# A nanobody against the ribonuclease P protein component

The surface covered by this nanobody, on the ribonuclease P protein component from Mycoplasmatota, combined hydrophobic and aromatic side chains on β-strands with polar and charged ones on nearby helices and loops. Every structure and every effect on binding described here was computed, not measured.

Target sequence: MQKQFRLKKNWDFQKVIDNKKYVANKYLIIYFLESNEFKIGITIPKKFENSVGRNYNKRQIKAILNQMDILGYKYHFVFIARKEFCQASFKEKEEAVAQLFEKFRIYAKKRII

Starting nanobody: EVQLAESGGGLVEPGGSLRLSCAASGRTSDIISMGWGRQAPGKQRELVATIYDFMGDRYVDSVKGRFTISRDNAKNTVYLQMNSLKPEDTAVYYCNADHISRGGIGKESWGQGTQVTVSS

Predicted structure:
Amino acid sequence: MQKQFRLKKNWDFQKVIDNKKYVANKYLIIYFLESNEFKIGITIPKKFENSVGRNYNKRQIKAILNQMDILGYKYHFVFIARKEFCQASFKEKEEAVAQLFEKFRIYAKKRII
Amino acid sequence: EVQLAESGGGLVEPGGSLRLSCAASGRTSDIISMGWGRQAPGKQRELVATIYDFMGDRYVDSVKGRFTISRDNAKNTVYLQMNSLKPEDTAVYYCNADHISRGGIGKESWGQGTQVTVSS
Repeated sequence: MQKQFRLKKNWDFQKVIDNKKYVANKYLIIYFLESNEFKIGITIPKKFENSVGRNYNKRQIKAILNQMDILGYKYHFVFIARKEFCQASFKEKEEAVAQLFEKFRIYAKKRII
Repeated sequence: EVQLAESGGGLVEPGGSLRLSCAASGRTSDIISMGWGRQAPGKQRELVATIYDFMGDRYVDSVKGRFTISRDNAKNTVYLQMNSLKPEDTAVYYCNADHISRGGIGKESWGQGTQVTVSS
């Protein structure tokens, strides 16, 4: 299940980023691209974390997303952690992701209407 | 709002070099990437090079190895070093920035452009 919802290659990530549509707070950036399916990609910049820390933060983002009702969005999303995300508590990470999906939801409704 | 001012365009012979500059002003603390696009006569504008806060620099294939993007963080200025210029590089070059607007919505800004002409 999880594998089919993941962007796998750099050119898939770049396509979403090149769409130039995104929401952000001090913790992370979410780029998005309309699609006929749901997919996600996660980037933790190497300048903030070593490979262990990057894998740790990716797992935390996945855990947060698994608790959210988001599979119905026909979008590709790219999550990009900022420095403050990597230093935040899990509670702060949850709140940051939830805040951004609320901003995205408002943005997406404007386009439908 | 973010304002972008380009400079450094001009006329150059094939094989020559130019260095473009783009100074950002206004709410520059919310910039998350800066870069360059170009538009040749009769063609669509294309992104050429981007410097990100969160990943490695990006180049379009046609300029890889010839163009280098760089940044002076203290001056909020991005540079495009263009070497081995070809007639096909003739275009108006625009500075580009992605930034965060009020409410956390992403916004894209473009400069007014600077002409680069590669001709004998």

Numbering runs sequentially along each chain, without an antibody scheme. Replaced residues are always the nanobody's, and their contact partners the target's. Each round was built on and compared with the running best, initially the starting nanobody.

## Round 1: Asp53→Ser + Glu108→Leu

Asp53 in CDR2 hydrogen-bonded through the backbone to the target's Lys47, and Glu108 in CDR3 lay against Lys20. The variant came out behind in the prediction. It had no reliable pose, but losing two acids beside lysines may have weakened electrostatic attraction.

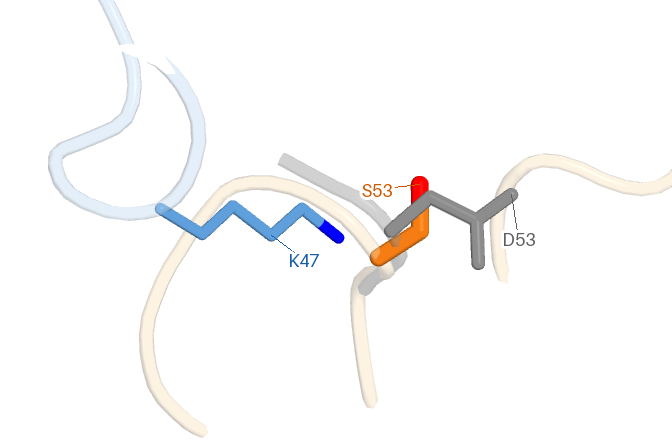
Asp53→Ser near target Lys47, with the old side chain gray, the new one orange and target residues blue. These views use one predicted model apiece and draw its polar contacts as dashes; the text counts only contacts that most of the models share.

## Round 2: Phe54→Leu + Arg58→Tyr

In CDR2, Phe54 rested on the target's strand residues Ile29, Tyr31 and Ile80, while Arg58 touched Gln14 and formed a salt bridge with Asp18. The pair gave a poorer predicted binder. The model could not place it confidently; lost hydrophobic coverage or the missing charge could be responsible.

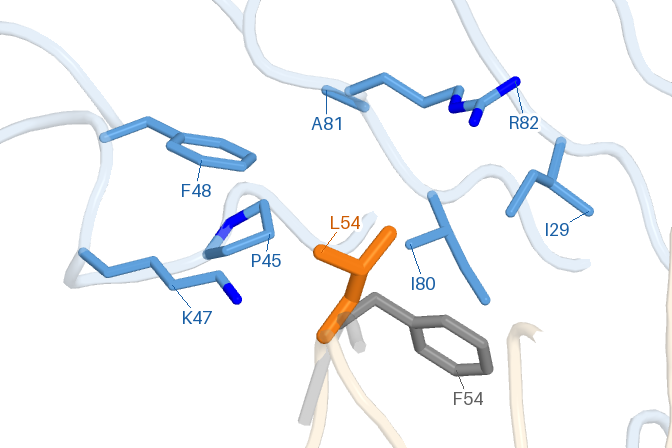
Phe54→Leu with target residues including Ile29, Phe48 and Ile80.

## Round 3: Met55→Thr + Arg58→Gln

Met55 in CDR2 leaned on the target's helical Ile17, next to Arg58's salt bridge with Asp18. This design fell behind in the prediction. Its pose was uncertain, though neutral glutamine could not have reproduced the ion pair.

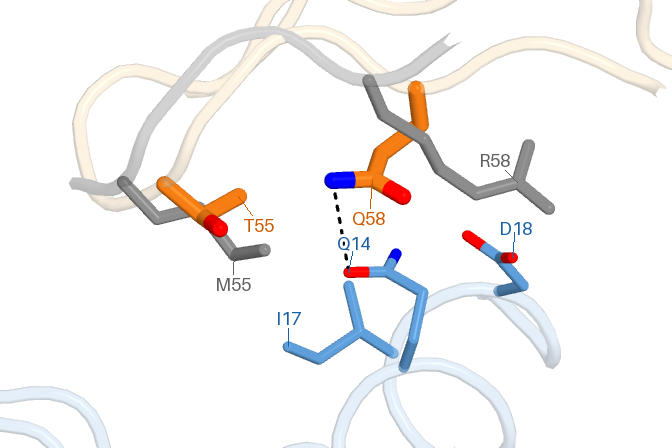
Arg58→Gln + Met55→Thr with target Gln14, Ile17 and Asp18.

## Round 4: Ile32→Gly + Phe54→Ile

Ile32 in CDR1 contacted the target's Tyr22 and Ile29, adjoining the patch under Phe54. The result was a far poorer predicted binder. No dependable pose emerged, perhaps because both replacements took bulk from the same hydrophobic surface.

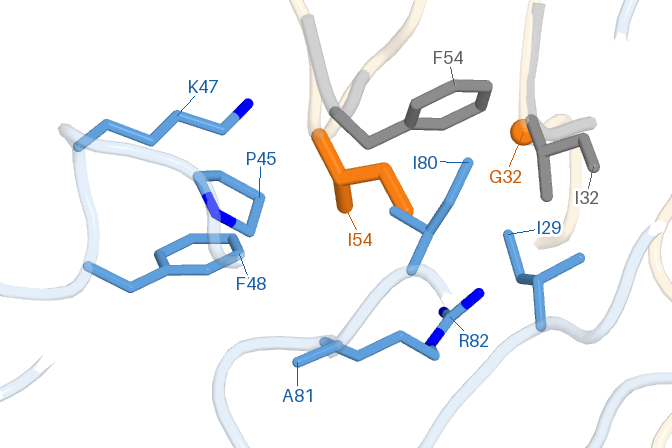
Phe54→Ile + Ile32→Gly with target residues including Ile29 and Ile80.

## Round 5: Ser33→Ala + Asp98→Gln

Ser33 in CDR1 had no consistent partner. Asp98 in CDR3 touched the target's Tyr22, salt-bridged to Lys20 and hydrogen-bonded to Tyr31. The design came out ahead in the prediction and became the running best.

Gln98 kept all three partners without the salt bridge, and Ala33 made no steady contact. The nanobody's Ile100 and Ile105 gained packing, while its Tyr52, Gly103 and Gly104 lost hydrogen bonds. A neutral amide may be easier to bury here, although Ala33 could have helped indirectly.

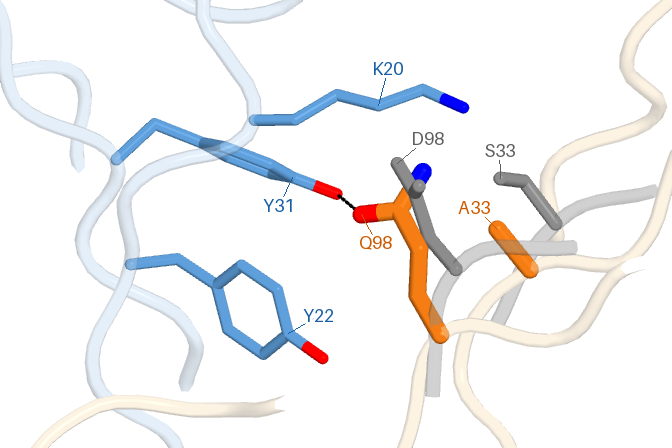
Asp98→Gln + Ser33→Ala with target Lys20, Tyr22 and Tyr31.

## Round 6: Tyr52→Met + Met55→Tyr

Both CDR2 residues sat against the target's Ile17. The variant finished about level in the prediction and was not kept. Met52 reached Tyr31 and Ile80, Tyr55 covered Ile17, Thr43 and Ile80, and the nanobody's Phe54 traded Tyr31 for Phe48. Packing seemed redistributed rather than improved.

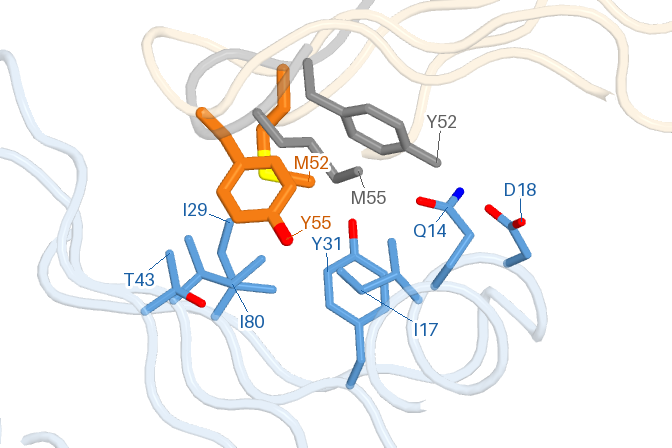
Met55→Tyr + Tyr52→Met with target residues including Ile17, Tyr31, Thr43 and Ile80.

## Round 7: Gln98→Glu + His99→Gln

Gln98 contacted the target's Lys20, Tyr22 and Tyr31, and neighboring His99 made a backbone hydrogen bond to Tyr22. Together the replacements yielded a poorer predicted binder. Glu98 restored the Lys20 salt bridge and Gln99 kept the backbone bond, but the packing gained in round 5 disappeared. Burying a charge or losing the ring at 99 may have outweighed the ion pair.

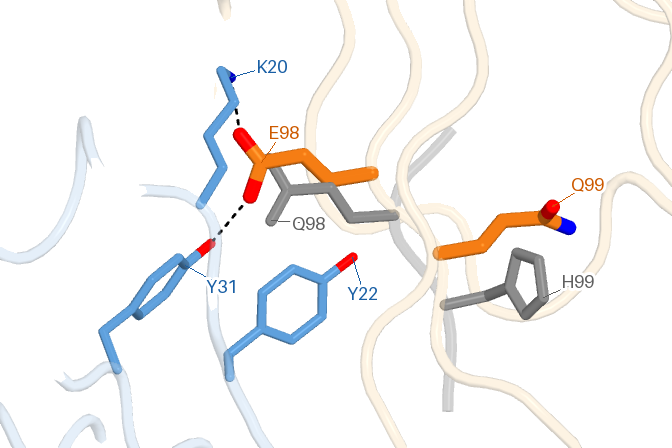
Gln98→Glu + His99→Gln with target Lys20, Tyr22 and Tyr31.

## Round 8: Ile32→Met + Gly106→Met

Ile32 lay on the target's Tyr22 and Ile29, and Gly106 in CDR3 paired backbone to backbone with Tyr22. The prediction put this variant behind. It adopted a different pose, with Met32 on Ile29 and Ile80 and Met106 against Tyr22, still hydrogen-bonded. The original arrangement may have lacked room for these longer side chains.

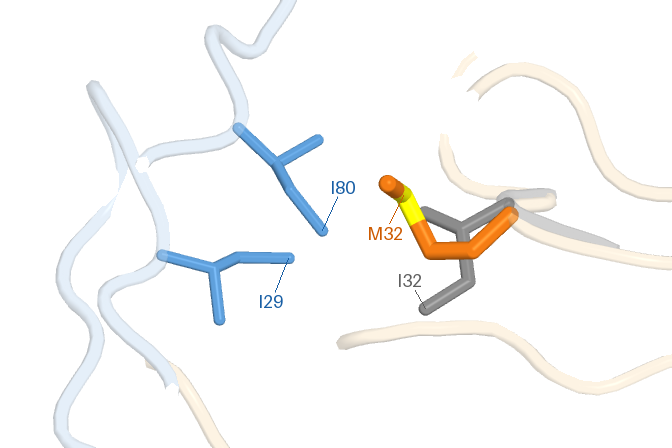
Ile32→Met with target Ile29 and Ile80, the old binder laid onto the new pose.

## Round 9: Tyr52→Pro + Gly104→Ala

Tyr52 covered the target's Ile17, while Gly104 in CDR3 only grazed Val23 and Lys103. This was a poorer predicted binder. Pro52 left Ile17 and merely brushed Lys47, Ala104 added little, and the nanobody's Ile105 lost Val23. Both replacements restrict the backbone, which may have disturbed the loops.

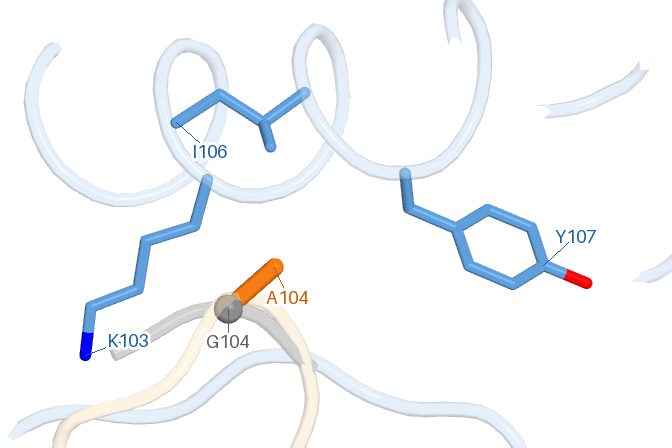
Gly104→Ala with target Lys103, Ile106 and Tyr107.

## Round 10: Met55→Gln + Ile100→Thr

Met55 touched the target's Ile17, and Ile100 in CDR3 rested on Ala24 and Asn25. The pair made a better predicted binder and was carried forward.

Gln55 hydrogen-bonded to Gln14, while Thr100 made only glancing contacts. In the nanobody, Phe54 picked up Ile17, Gly103 and Gly104 regained their hydrogen bonds, and Ile105 lost its packing. The new polar contact or a reseated CDR3 could explain the gain.

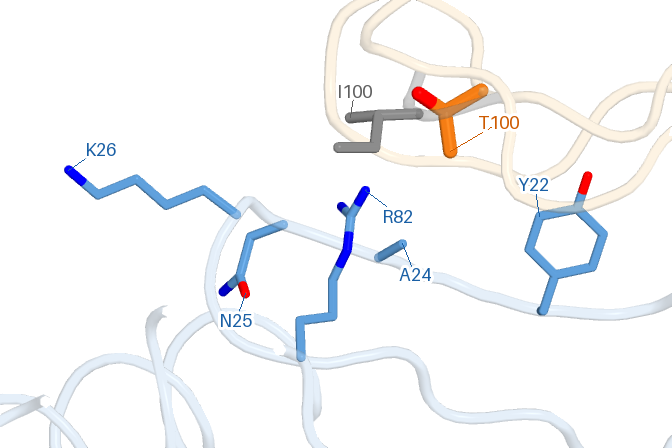
Ile100→Thr with target residues including Tyr22, Ala24 and Asn25.

## Round 11: Asp53→Tyr + Gln55→Trp

Asp53 held its backbone bond to the target's Lys47, and Gln55 bonded to Gln14. The variant trailed the running best in the prediction. Both bonds survived, Tyr53 lay along Lys47, and Trp55 spread over Asn10, Phe13 and Ile17. The added packing may not have repaid the lost acid and Phe54's departure from Ile17.

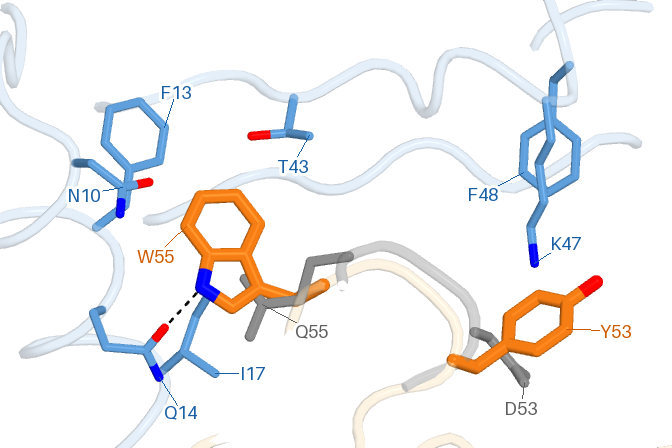
Gln55→Trp + Asp53→Tyr with target residues including Phe13, Gln14, Ile17 and Lys47.

## Round 12: Phe54→Asp + Thr100→Tyr

Phe54 spanned the target's Ile17, Ile29, Tyr31 and Ile80, whereas Thr100 skimmed Tyr22 and Ala24. This design came out far behind in the prediction. The pose shifted, leaving Asp54 on Pro45 and Tyr100 on Ala24 and Asn25, and the nanobody's Gln55 and Gly103 lost their hydrogen bonds. A carboxylate probably suited the hydrophobic patch badly.

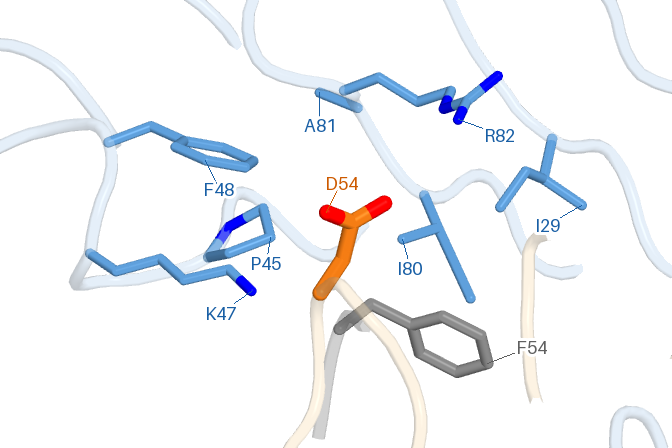
Phe54→Asp with target residues including Ile29, Pro45 and Ile80.

## Round 13: Gly103→Ser + Gly104→Ala

These CDR3 glycines made backbone hydrogen bonds to the target's Lys103 and Ala24, respectively. Replacing them produced a poorer predicted binder. Both bonds vanished, although the nanobody's Ser101 took over Lys103. The turn probably favored backbone angles most accessible to glycine.

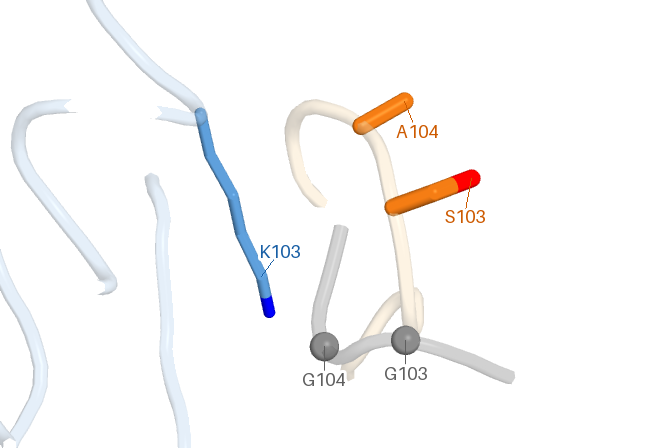
Gly104→Ala + Gly103→Ser with target Lys103, the old binder laid onto the new pose.

## Round 14: Arg58→Ile + Gly106→Pro

Arg58 paired with the target's Asp18, and Gly106 with the backbone of Tyr22. The prediction placed the variant far behind. Its pose was unresolved, but isoleucine has no charge and proline no amide hydrogen, so both interactions may have been lost.

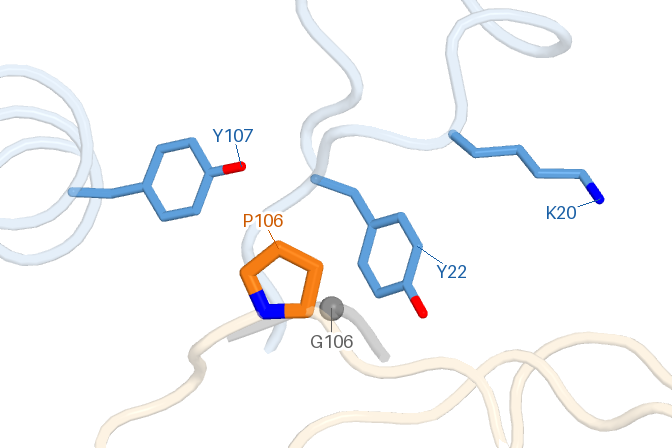
Gly106→Pro with target Lys20, Tyr22 and Tyr107.

## Round 15: Asp30→Gly + His99→Tyr

Asp30 in CDR1 made no lasting contact, and His99 had its backbone bond to the target's Tyr22. The design was a far better predicted binder and became the running best.

Tyr99 kept that bond, and Gly30 lightly touched Tyr22. The nanobody's Thr100 gained hydrogen bonds to Tyr22 and its Asn96 one to Lys20, while Gln98 and Lys107 loosened from Tyr22. The loops may have settled better around this tyrosine, but the new residues' own contacts did not explain so large a gain.

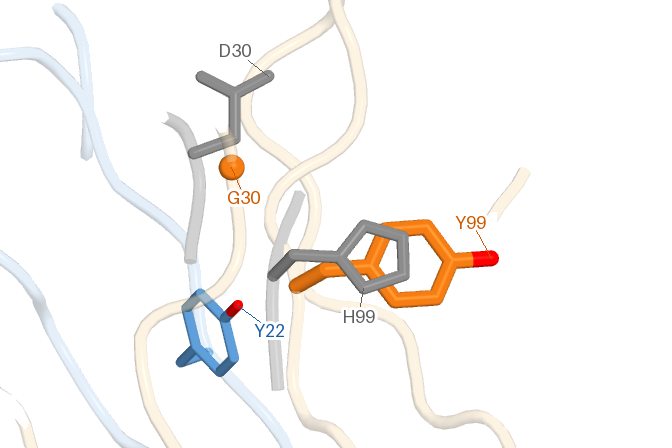
His99→Tyr + Asp30→Gly with target Tyr22.

## Round 16: Ile32→Leu + Lys107→Trp

Ile32 now contacted the target's Tyr22, Ile29 and Tyr31, and Lys107 in CDR3 scarcely reached Tyr22. The pair came out well behind in the prediction, by a large margin. Leu32 lost Tyr31, Trp107 made a backbone bond to Tyr22, and the nanobody's Thr100 lost its hydrogen bonds there. Either change in shape could have upset the fit around Tyr22.

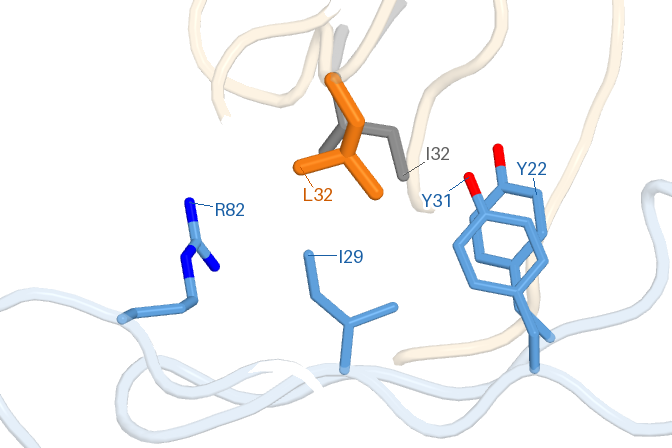
Ile32→Leu with target Tyr22, Ile29, Tyr31 and Arg82.

## Round 17: Phe54→Ile + Gln55→Tyr

Phe54 filled the target's hydrophobic patch, and Gln55 bonded to Gln14. The outcome was a poorer predicted binder. Ile54 kept Ile80 but left Ile17, Ile29 and Tyr31 for Lys47, Phe48 and Arg82. Tyr55 retained the Gln14 bond and added packing, while the nanobody's Tyr52 lost its bond to Gln14. Tyr55 had been tolerated in round 6, so the missing phenyl ring seemed the likelier cause.

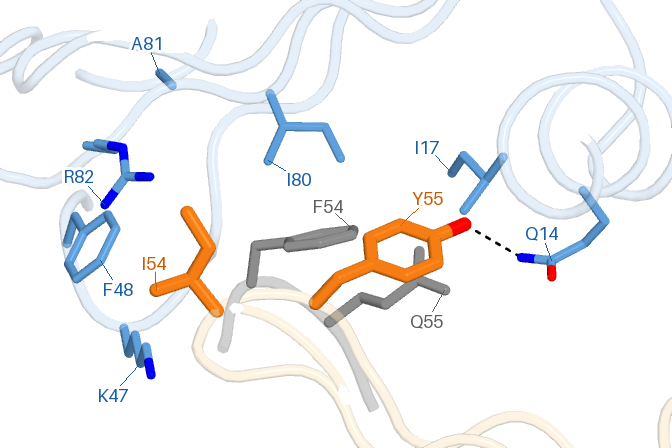
Phe54→Ile + Gln55→Tyr with target residues including Gln14, Ile17, Phe48 and Ile80.

## Round 18: Asp53→Tyr + Arg58→Ile

Asp53 and Arg58 engaged the target's Lys47 and Asp18, respectively. Without them, the design was a much poorer predicted binder. It docked differently, with Tyr53 on Glu95 and Ile58 on Gln99, Glu102 and Lys103, suggesting that the original charges had helped orient CDR2.

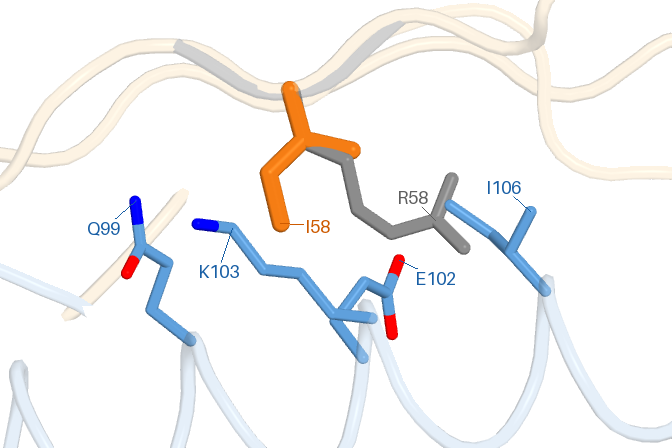
Arg58→Ile with target Gln99, Glu102, Lys103 and Ile106, the old binder laid onto the new pose.

## The resulting design

The best design overall came from round 15 and carried Asp30→Gly + Ser33→Ala + Met55→Gln + Asp98→Gln + His99→Tyr + Ile100→Thr. It was a far better predicted binder than the start, with a confidently modelled interface.

Final nanobody: EVQLAESGGGLVEPGGSLRLSCAASGRTSGIIAMGWGRQAPGKQRELVATIYDFQGDRYVDSVKGRFTISRDNAKNTVYLQMNSLKPEDTAVYYCNAQYTSRGGIGKESWGQGTQVTVSS

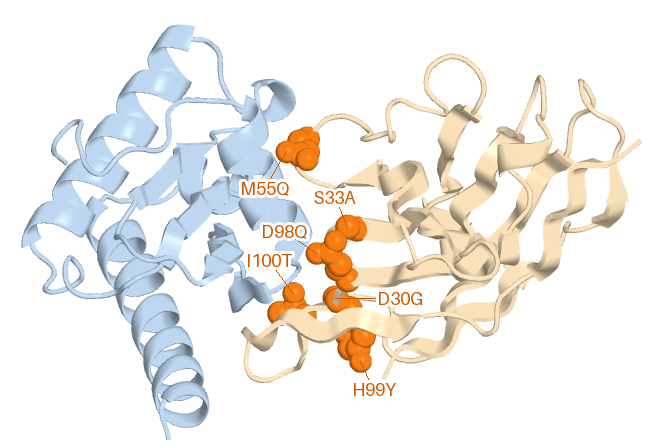
The final complex, with the target pale blue, the nanobody pale orange and side chains that differ from the start as orange spheres.

## What this target wants

Replacements were always paired, so preferences at single positions remain inferences. On the target's hydrophobic patch of Ile17, Ile29, Tyr31 and Ile80, the predictions favor the nanobody's aromatic Phe54, with β-branched Ile32 alongside. At the adjacent helix they favor positively charged Arg58 opposite target Asp18, and hydrogen-bonding Tyr52 and Gln55 toward target Gln14. They also favor acidic Asp53 and Glu108 near the target's Lys47 and Lys20.

Around target Tyr22, the predictions favor a nanobody with neutral, polar Gln98, aromatic Tyr99, a small hydroxyl side chain at 100 and glycine at 30. Glycines at 103, 104 and 106 appear to let CDR3 make its backbone bonds to the target. The predictions argue against shrinking or charging position 54, neutralizing 58, reshaping 32, adding side chains to those CDR3 glycines or putting proline at 52 or 106, and they give no reason to add bulk merely for extra contacts.